Scientist: The target is GTP cyclohydrolase 1 from Caldanaerobacter subterraneus subsp. tengcongensis.

Target sequence: MIDKEKIKKAVREILEAIGEDPDREGLLETPDRVARMYEEIFSGLHTDVKDVIKIFQEDEHQEIILVKDIPLYSMCEHHLLPFIGVAHVAYLPRKGRILGLSKVARIVDVLSKRPQLQERLTSEIADTIMEAVNPLGVAVVIEAEHLCMTMRGVKKPGSKTVTSALRGIFRTDQKARAEVMALINSKR

Starting minibinder: GDAEPRSLEMTATSESPDSLTMTITVADGEEMDDDDYDEILDDLSGFDDMVDLLKFPRQLVKNAVGDDAEIDAIFDKLIRRAAAR

Modelled complex:
Amino acid sequence: MIDKEKIKKAVREILEAIGEDPDREGLLETPDRVARMYEEIFSGLHTDVKDVIKIFQEDEHQEIILVKDIPLYSMCEHHLLPFIGVAHVAYLPRKGRILGLSKVARIVDVLSKRPQLQERLTSEIADTIMEAVNPLGVAVVIEAEHLCMTMRGVKKPGSKTVTSALRGIFRTDQKARAEVMALINSKR
Amino acid sequence: GDAEPRSLEMTATSESPDSLTMTITVADGEEMDDDDYDEILDDLSGFDDMVDLLKFPRQLVKNAVGDDAEIDAIFDKLIRRAAAR
Repeated sequence: MIDKEKIKKAVREILEAIGEDPDREGLLETPDRVARMYEEIFSGLHTDVKDVIKIFQEDEHQEIILVKDIPLYSMCEHHLLPFIGVAHVAYLPRKGRILGLSKVARIVDVLSKRPQLQERLTSEIADTIMEAVNPLGVAVVIEAEHLCMTMRGVKKPGSKTVTSALRGIFRTDQKARAEVMALINSKR
Repeated sequence: GDAEPRSLEMTATSESPDSLTMTITVADGEEMDDDDYDEILDDLSGFDDMVDLLKFPRQLVKNAVGDDAEIDAIFDKLIRRAAAR
């Protein structure tokens, strides 16, 4: 569980350390607001992702399943600044074992609501699905913009980071890989 | 045109023969040089199908940022240099 009182104290200390007056009217409620925000945006830290998984058996299902344009909001662990974008998640079922479609988005949500790296988040989603479903393959793509790259340091405006994690047939079979990419790029 | 040059950074890791994780960052403001291309290609040199694999991140970036002639030229050059190795 997140300790909101400890967060409030830390935020007040950060405000003092940067030279602000944490007792000025505009900042009086800031420690409490940040604590409540962190409770929401880090809610995945104390959720076991396996608890949101639900497996169904659909005999003769052998086509790629794709859930695309899943909204993604996460916090980069380097500076606790957000990265924001979308995830595309595809897998090829083995022997008709499938996830409920809402559970794909839930896996993304739980794993995103933690201090993260985009590369690790992408791998964790793919590996969670591989372990839970044992599919023939998984492909996860995340496209995101990182505020730590746009507002500080080098200040690379317009930057976009794309990560992919390929497992099973999507790594080993060129035709399967081309098919999943075509699905990810398709317009409705 | 009058736009800032585009740059691309790419890394790839593989923990087993049936896994691959790639990270690609596209940004404005820096022109790529031969060392930048060599860095990407050196990172991909452990994969036995480097030219075919480059088609995947090429399409991923196109999906993320849309059609971009400068990005296309970067991938054309990457693919040509990968094939020459």

All structures and binding effects here are computed by a model, not measured.

What does Ser19Asp/Thr25Val/Val26Ile do in the binder's second strand?

Colleague: Ser19 touches target Arg167, Thr25 hydrogen-bonds to target Thr161, and Val26 pairs backbones with target Lys160. The step is predicted to be tolerated, without gain, so it is dropped. Val25 trades the hydrogen bond for packing against target Met149 and Thr161, perhaps an even exchange.

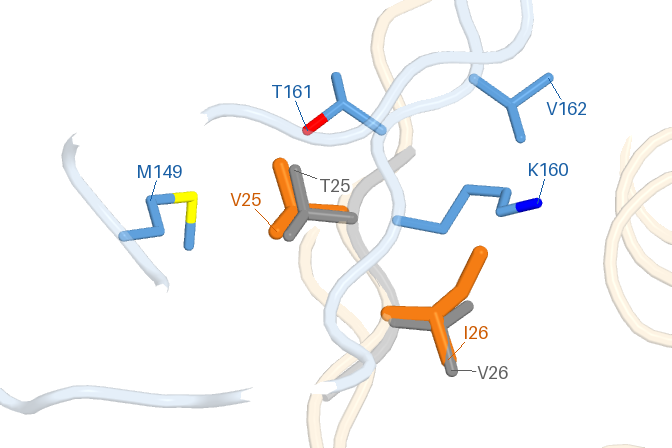
Val26Ile and Thr25Val, with old side chains gray and new ones orange, beside target Met149, Lys160, Thr161 and Val162 in blue. These views use one predicted model apiece and draw its polar contacts as dashes; the text follows the consensus of the predictions, so the two can differ.

Scientist: And just Ser19Asp/Val26Ile, at those contacts with target Arg167 and Lys160?

Colleague: The calculation is indifferent, and the starting design stays. Both contacts persist, but Asp19 forms no salt bridge with the arginine despite their opposite charges.

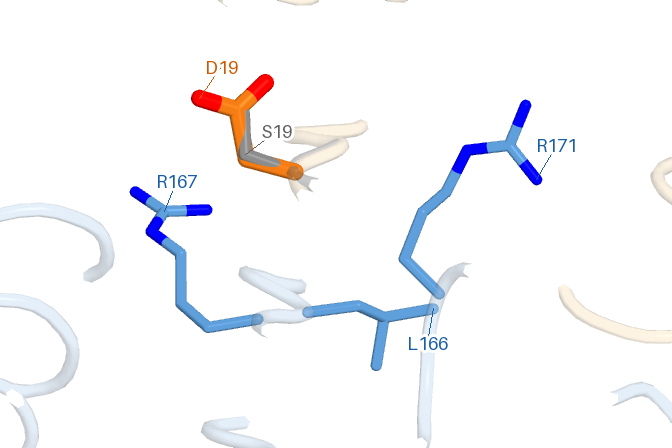
Ser19Asp beside target Leu166, Arg167 and Arg171.

Scientist: Binder Leu20 lies against target Leu166 and Arg171. What about Leu20Tyr?

Colleague: That design is expected to be a weaker binder. Tyrosine keeps the same partners and backbone bonds, so those don't explain the loss. A bulky ring may fit less comfortably than leucine.

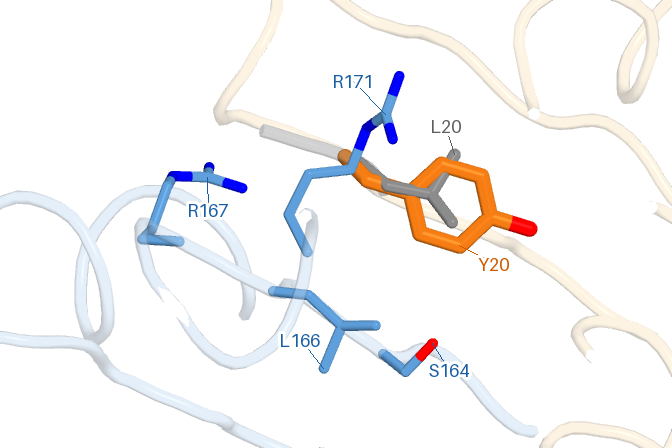
Leu20Tyr with target Ser164, Leu166, Arg167 and Arg171.

Scientist: Leu53, in the binder's second helix, only grazes target Arg171 and Arg177. How does Leu53Asp fare?

Colleague: It is predicted to be neutral and isn't kept. Aspartate forms a salt bridge with target Arg177, possibly offset by binder Thr21 losing its hydrogen bonds.

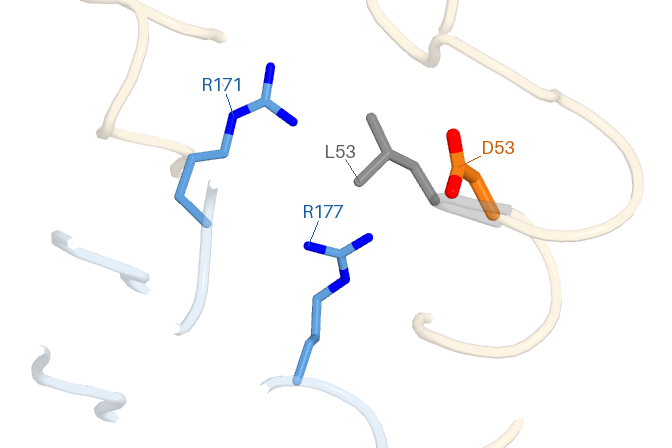
Leu53Asp near target Arg171 and Arg177.

Scientist: Further along that helix, Asn63 touches target Asn185. What does Asn63His do?

Colleague: The calculation favors it, making this the best design so far. Histidine keeps that contact, reaches target His88, Met181 and Ile184, and hydrogen-bonds to target Glu143. Its polar ring plausibly suits this mixed polar and greasy patch.

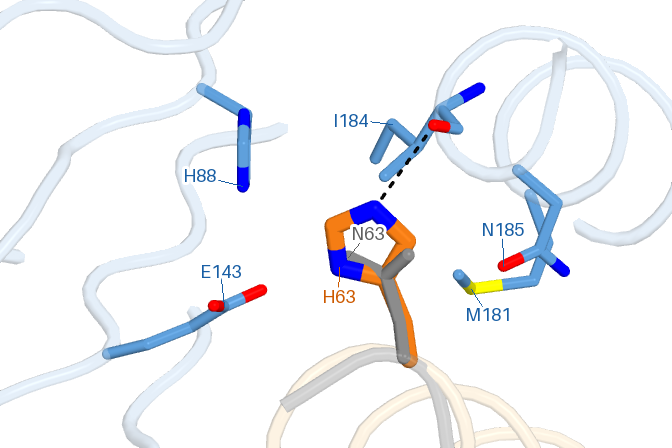
Asn63His among target His88, Glu143, Met181, Ile184 and Asn185.

Scientist: What about Thr21Leu/Phe56Tyr?

Colleague: Thr21 touches target Glu119 and hydrogen-bonds to target Ser123 and Arg167, while Phe56 rests on target Leu166, Arg177 and Met181. The pair is predicted to be advantageous and is carried forward. Leu21 settles against target Thr122 and Ala165, and Tyr56 keeps the ring's contacts while adding a hydrogen bond to target Ser164. Either replacement could be responsible.

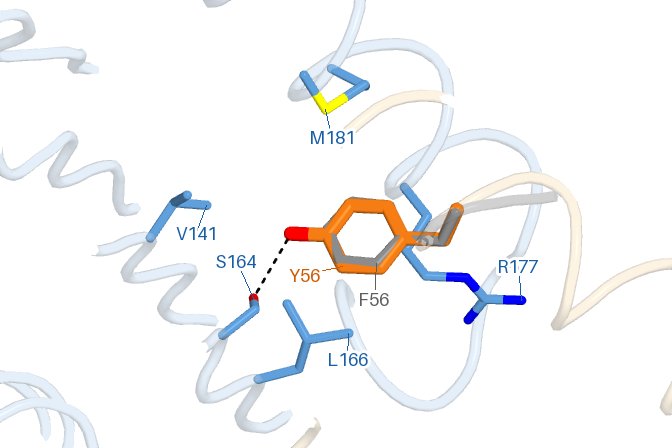
Phe56Tyr among target Val141, Ser164, Leu166, Arg177 and Met181.

Scientist: And Thr25Val alone, where the threonine hydrogen-bonds to target Thr161?

Colleague: Predicted binding is about the same, so threonine stays. The similarly shaped valine still rests on that residue, suggesting the hydroxyl matters little.

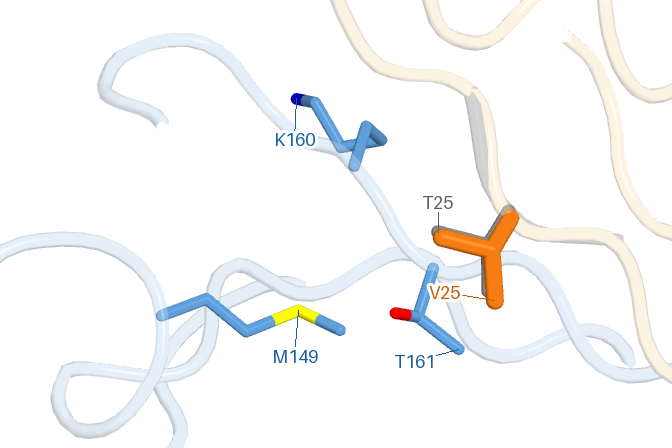
Thr25Val beside target Met149, Lys160 and Thr161.

Scientist: What comes of Ser19Asp/Val26Ile/Pro57Ala?

Colleague: Ser19 meets target Arg167 and Arg171, Val26 pairs with target Lys160, and Pro57 has no lasting target contact. The result is expected to be a stronger binder and becomes the best design so far. None of these positions gains a contact. Alanine may steady the helix better than proline, but the other replacements were neutral only in an earlier design, so the credit is uncertain.

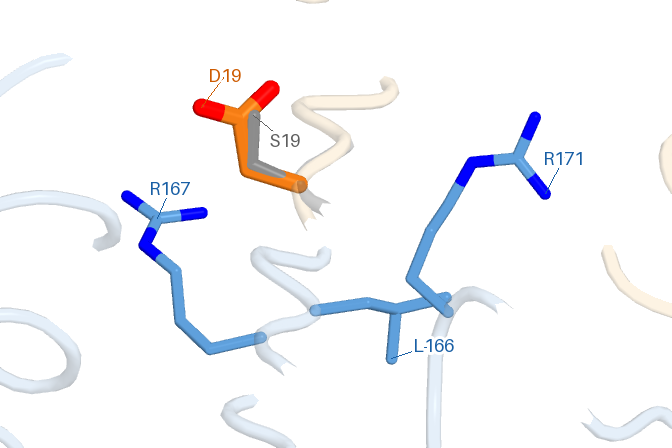
Ser19Asp with target Leu166, Arg167 and Arg171.

Scientist: Binder Ile26 pairs with target Lys160, and binder Tyr56 bonds to target Ser164. How about Ile26Tyr/Tyr56Trp?

Colleague: This step is disfavored by the calculation. Both bonds survive and Trp56 reaches target Val180, but binder Leu21 loses some packing. The larger rings may nudge the strand out of place.

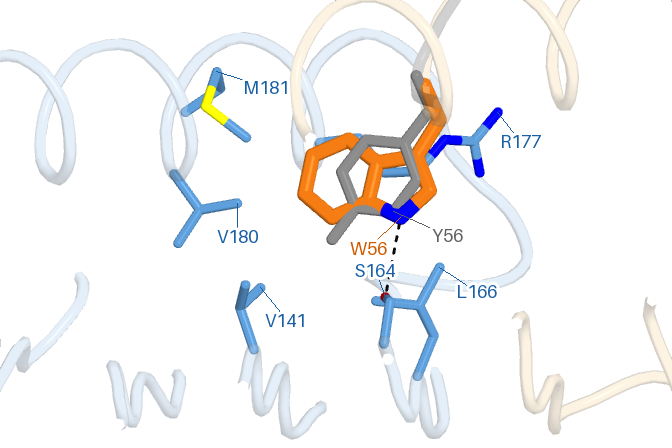
Tyr56Trp among target Ser164, Leu166, Arg177, Val180 and Met181.

Scientist: And Leu20Trp/Tyr56Phe, where both old residues touch target Leu166?

Colleague: Together they are predicted to be damaging. Trp20 keeps leucine's partners, while Phe56 lacks the hydroxyl that bonds to target Ser164. Extra bulk at 20, the missing bond or both could be the cause.

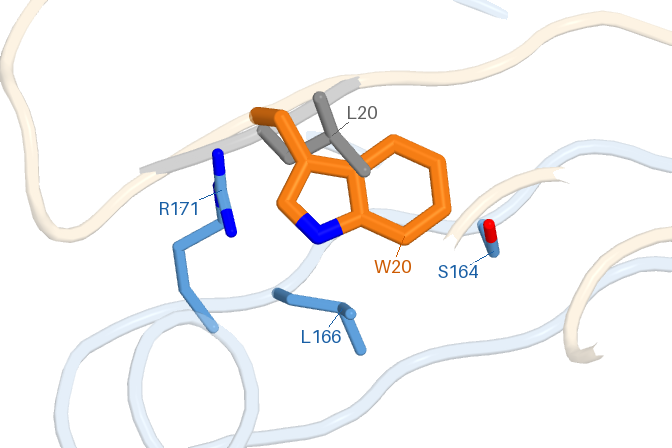
Leu20Trp beside target Ser164, Leu166 and Arg171.

Scientist: Binder Ala27 just brushes target Lys156 and Ser159. What does Ala27Asn do?

Colleague: It is predicted to be tolerated, no more, and isn't adopted. Asparagine leans on that lysine and hydrogen-bonds to the serine, but bonding to this target loop may barely repay the cost of displacing water.

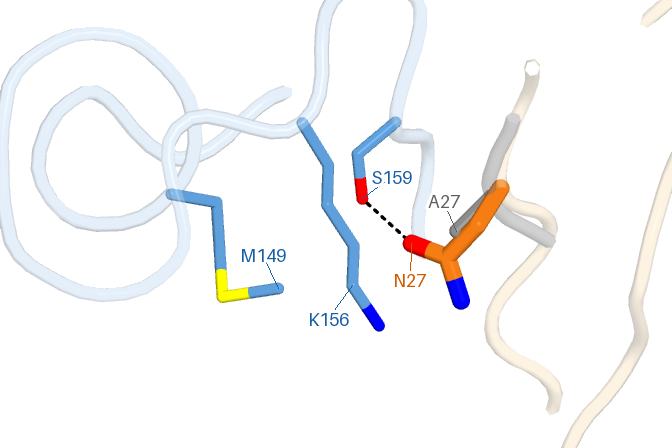
Ala27Asn near target Met149, Lys156 and Ser159.

Scientist: What happens with Ile26His/Tyr56Asn/Gln59Tyr?

Colleague: Ile26 pairs with target Lys160, and both Tyr56 and Gln59 rest on target Met181. This design is expected to be a far weaker binder. It cannot be placed reliably on the target, so its contacts are unknown. Losing the ring at 56 is a plausible cause, though it isn't isolated.

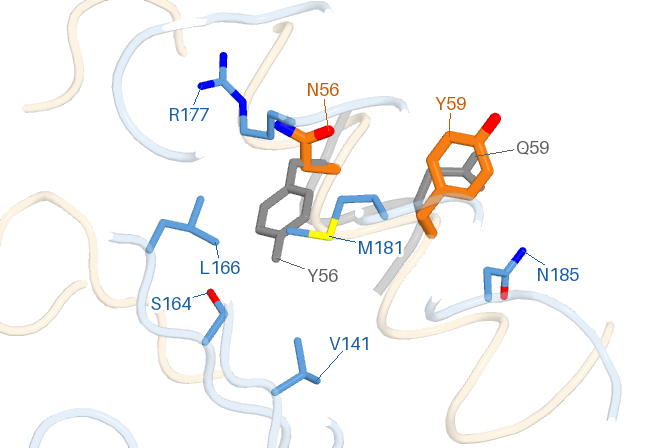
Tyr56Asn and Gln59Tyr with target Ser164, Leu166, Arg177, Met181 and Asn185.

Scientist: Binder Ile24 pairs backbones with target Val162. What about Ile24Leu?

Colleague: The calculation has no preference, so isoleucine remains. Leucine adds packing on that valine while binder Leu60 loses it, which may cancel out.

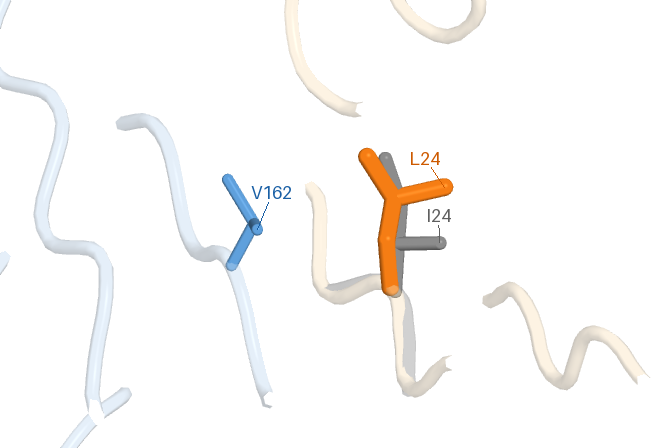
Ile24Leu beside target Val162.

Scientist: Binder Ala64 sits against target Glu143. How does Ala64Arg fare?

Colleague: The calculation disfavors it. Arginine gains a salt bridge to that glutamate and a hydrogen bond to target Asn185, yet binder Leu21 loses its packing. Accommodating the long side chain may shift the binder.

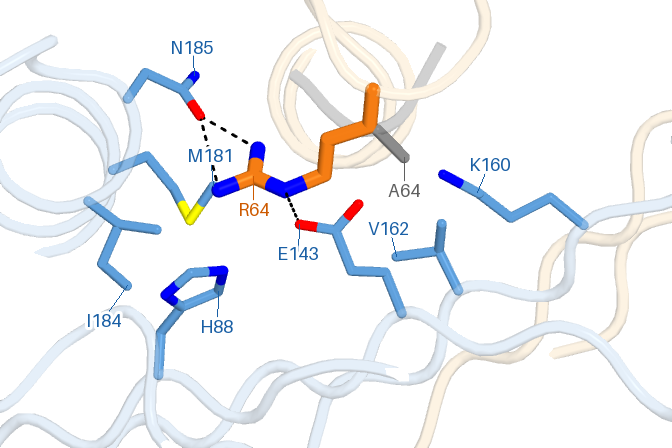
Ala64Arg among target His88, Glu143, Lys160 and Asn185.

Scientist: And Asp19Trp/Leu60Glu?

Colleague: Asp19 meets target Arg167 and Arg171, and Leu60 covers target Val141, Val162 and Met181. A weaker binder is expected. Trp19 loses the backbone bond to target Arg171, and Glu60 bonds to target Ser164 in place of binder Tyr56. Burying a charge in that greasy patch is probably costly, although tryptophan may contribute.

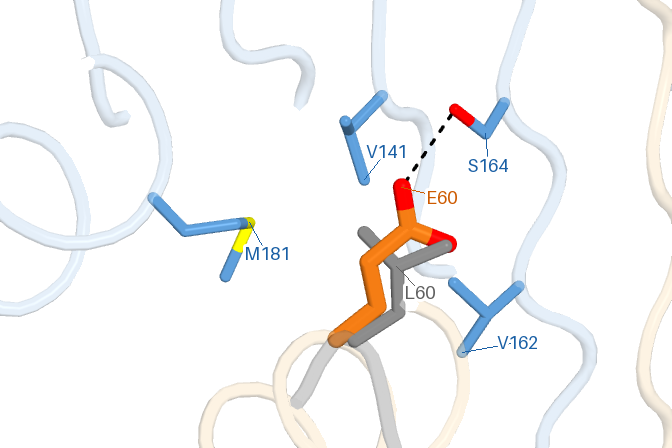
Leu60Glu among target Val141, Val162, Ser164 and Met181.

Scientist: What does Leu8Val/Asp19Thr/Thr25Val do?

Colleague: Leu8, in the binder's first strand, has no stable target partner. Asp19 touches target Arg167, and Thr25 bonds to target Thr161. The step is predicted to be neutral and is set aside. Thr19 keeps aspartate's contacts and Val25 again substitutes packing, so charge at 19 seems unnecessary.

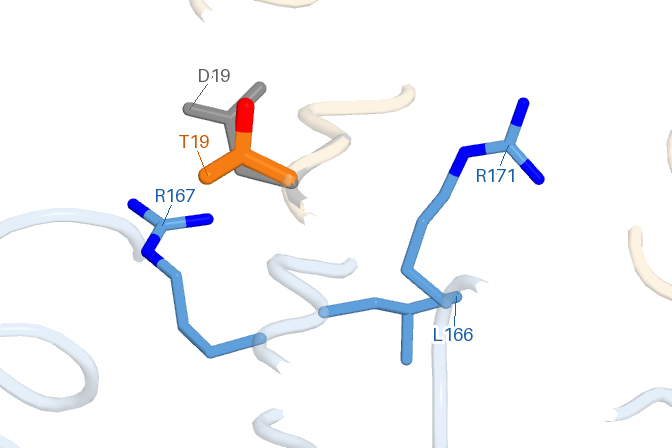
Asp19Thr beside target Leu166, Arg167 and Arg171.

Scientist: How about Ile24Val/His63Asn?

Colleague: Ile24 pairs with target Val162, and His63 now contacts target His88, Ile184 and Asn185. The replacements are predicted to be tolerated, leaving the best design so far unchanged. Val24 keeps the pairing, and Asn63 hydrogen-bonds to target His88 and Glu143. Histidine's earlier advantage may depend on the surrounding sequence.

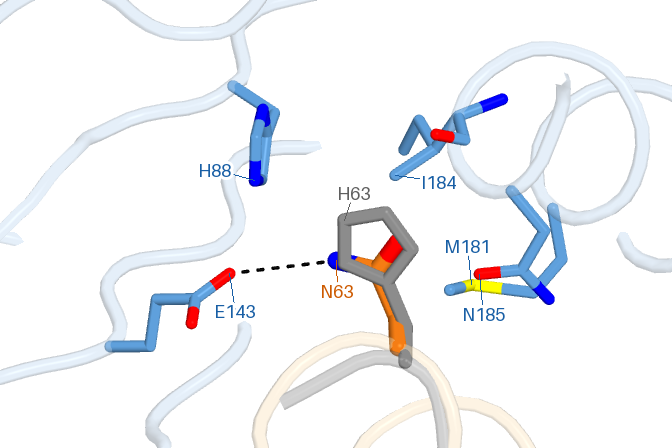
His63Asn among target His88, Glu143, Met181, Ile184 and Asn185.

Scientist: What follows from Asp18Glu/Gln59Trp/Leu60Ser?

Colleague: Asp18, in a binder loop, pairs backbones with target Gly168, while Gln59 and Leu60 share target Met181. The combination is predicted to be damaging. Glu18 reaches target Thr172 and Trp59 reaches target Asn185, but Ser60 hardly meets the hydrophobic patch and binder Leu21 loses its packing. Uncovering that patch may outweigh the gains.

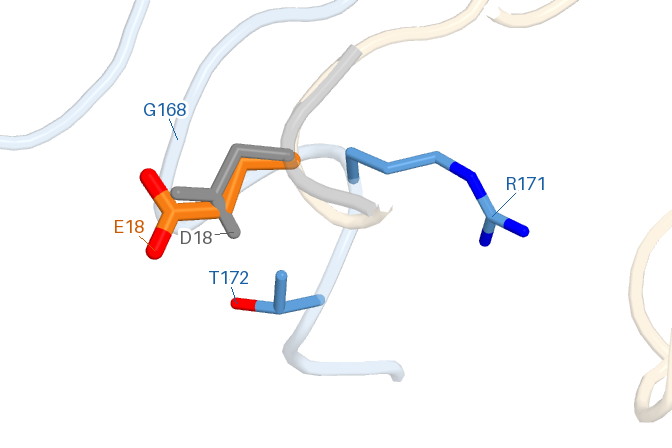
Asp18Glu near target Gly168, Arg171 and Thr172.

Scientist: Binder Leu20 rests on target Leu166 and Arg171, and binder Val65 on target Lys160. What about Leu20Glu/Val65Trp?

Colleague: It is strongly disfavored by the calculation. Glu20 keeps the same partners and Trp65 adds target Val162, but binder Ile26 loses its backbone pairing. Charge against a leucine, or bulk prying at the strand's end, could explain it.

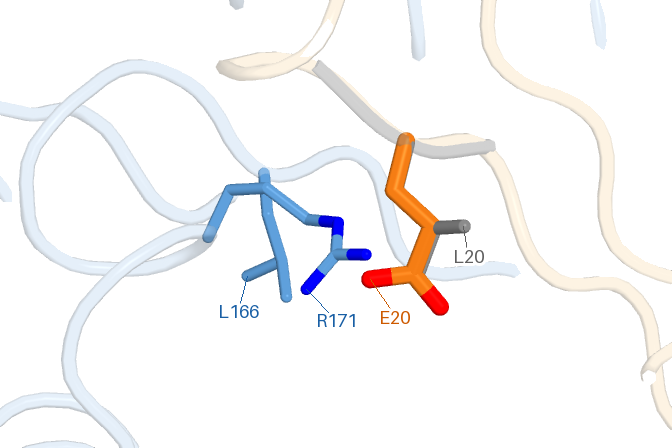
Leu20Glu beside target Leu166 and Arg171.

Scientist: Which design is best overall?

Colleague: The one carrying Ser19Asp/Thr21Leu/Val26Ile/Phe56Tyr/Pro57Ala/Asn63His. It is expected to be a far stronger binder than the start, with a confidently modelled interface.

Final sequence: GDAEPRSLEMTATSESPDDLLMTITIADGEEMDDDDYDEILDDLSGFDDMVDLLKYARQLVKHAVGDDAEIDAIFDKLIRRAAAR

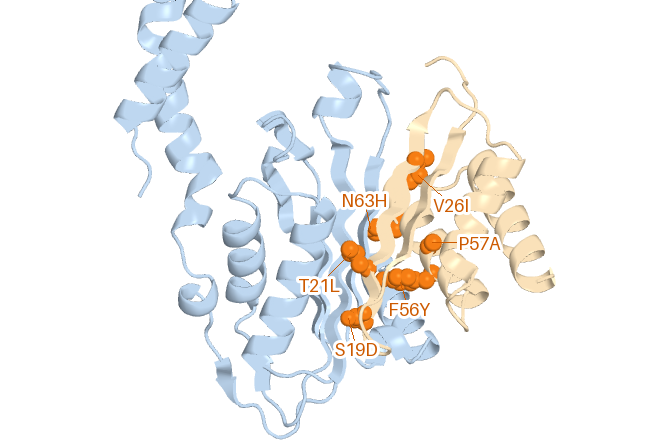
The final complex, with the target pale blue, the binder pale orange and side chains that differ from the start as orange spheres.

Scientist: So what does this target want from a binder?

Colleague: The predictions favor a strand whose backbone pairs, through binder positions 18, 20, 22, 24 and 26, with the target stretch from Gly168 back to Lys160. Leucine is preferred at 20, and leucine at 21 covers target Thr122 and Ala165. Binder positions 19 and 24 to 27 accept modest changes.

On the binder's helix, they favor tyrosine at 56, packing while bonding to target Ser164, and leucine at 60 over target Val141, Val162 and Met181. A hydrogen-bonding residue such as histidine suits 63, a small one suits 64, and alanine may suit 57 better than proline.

They argue against tyrosine at 20 and arginine at 64. From combined replacements, and so less certainly, they also discourage charge or tryptophan at 20, replacing the tyrosine at 56, polar residues at 60, and large rings at 26, 59 or 65. A new salt bridge or hydrogen bond alone does not ensure stronger predicted binding.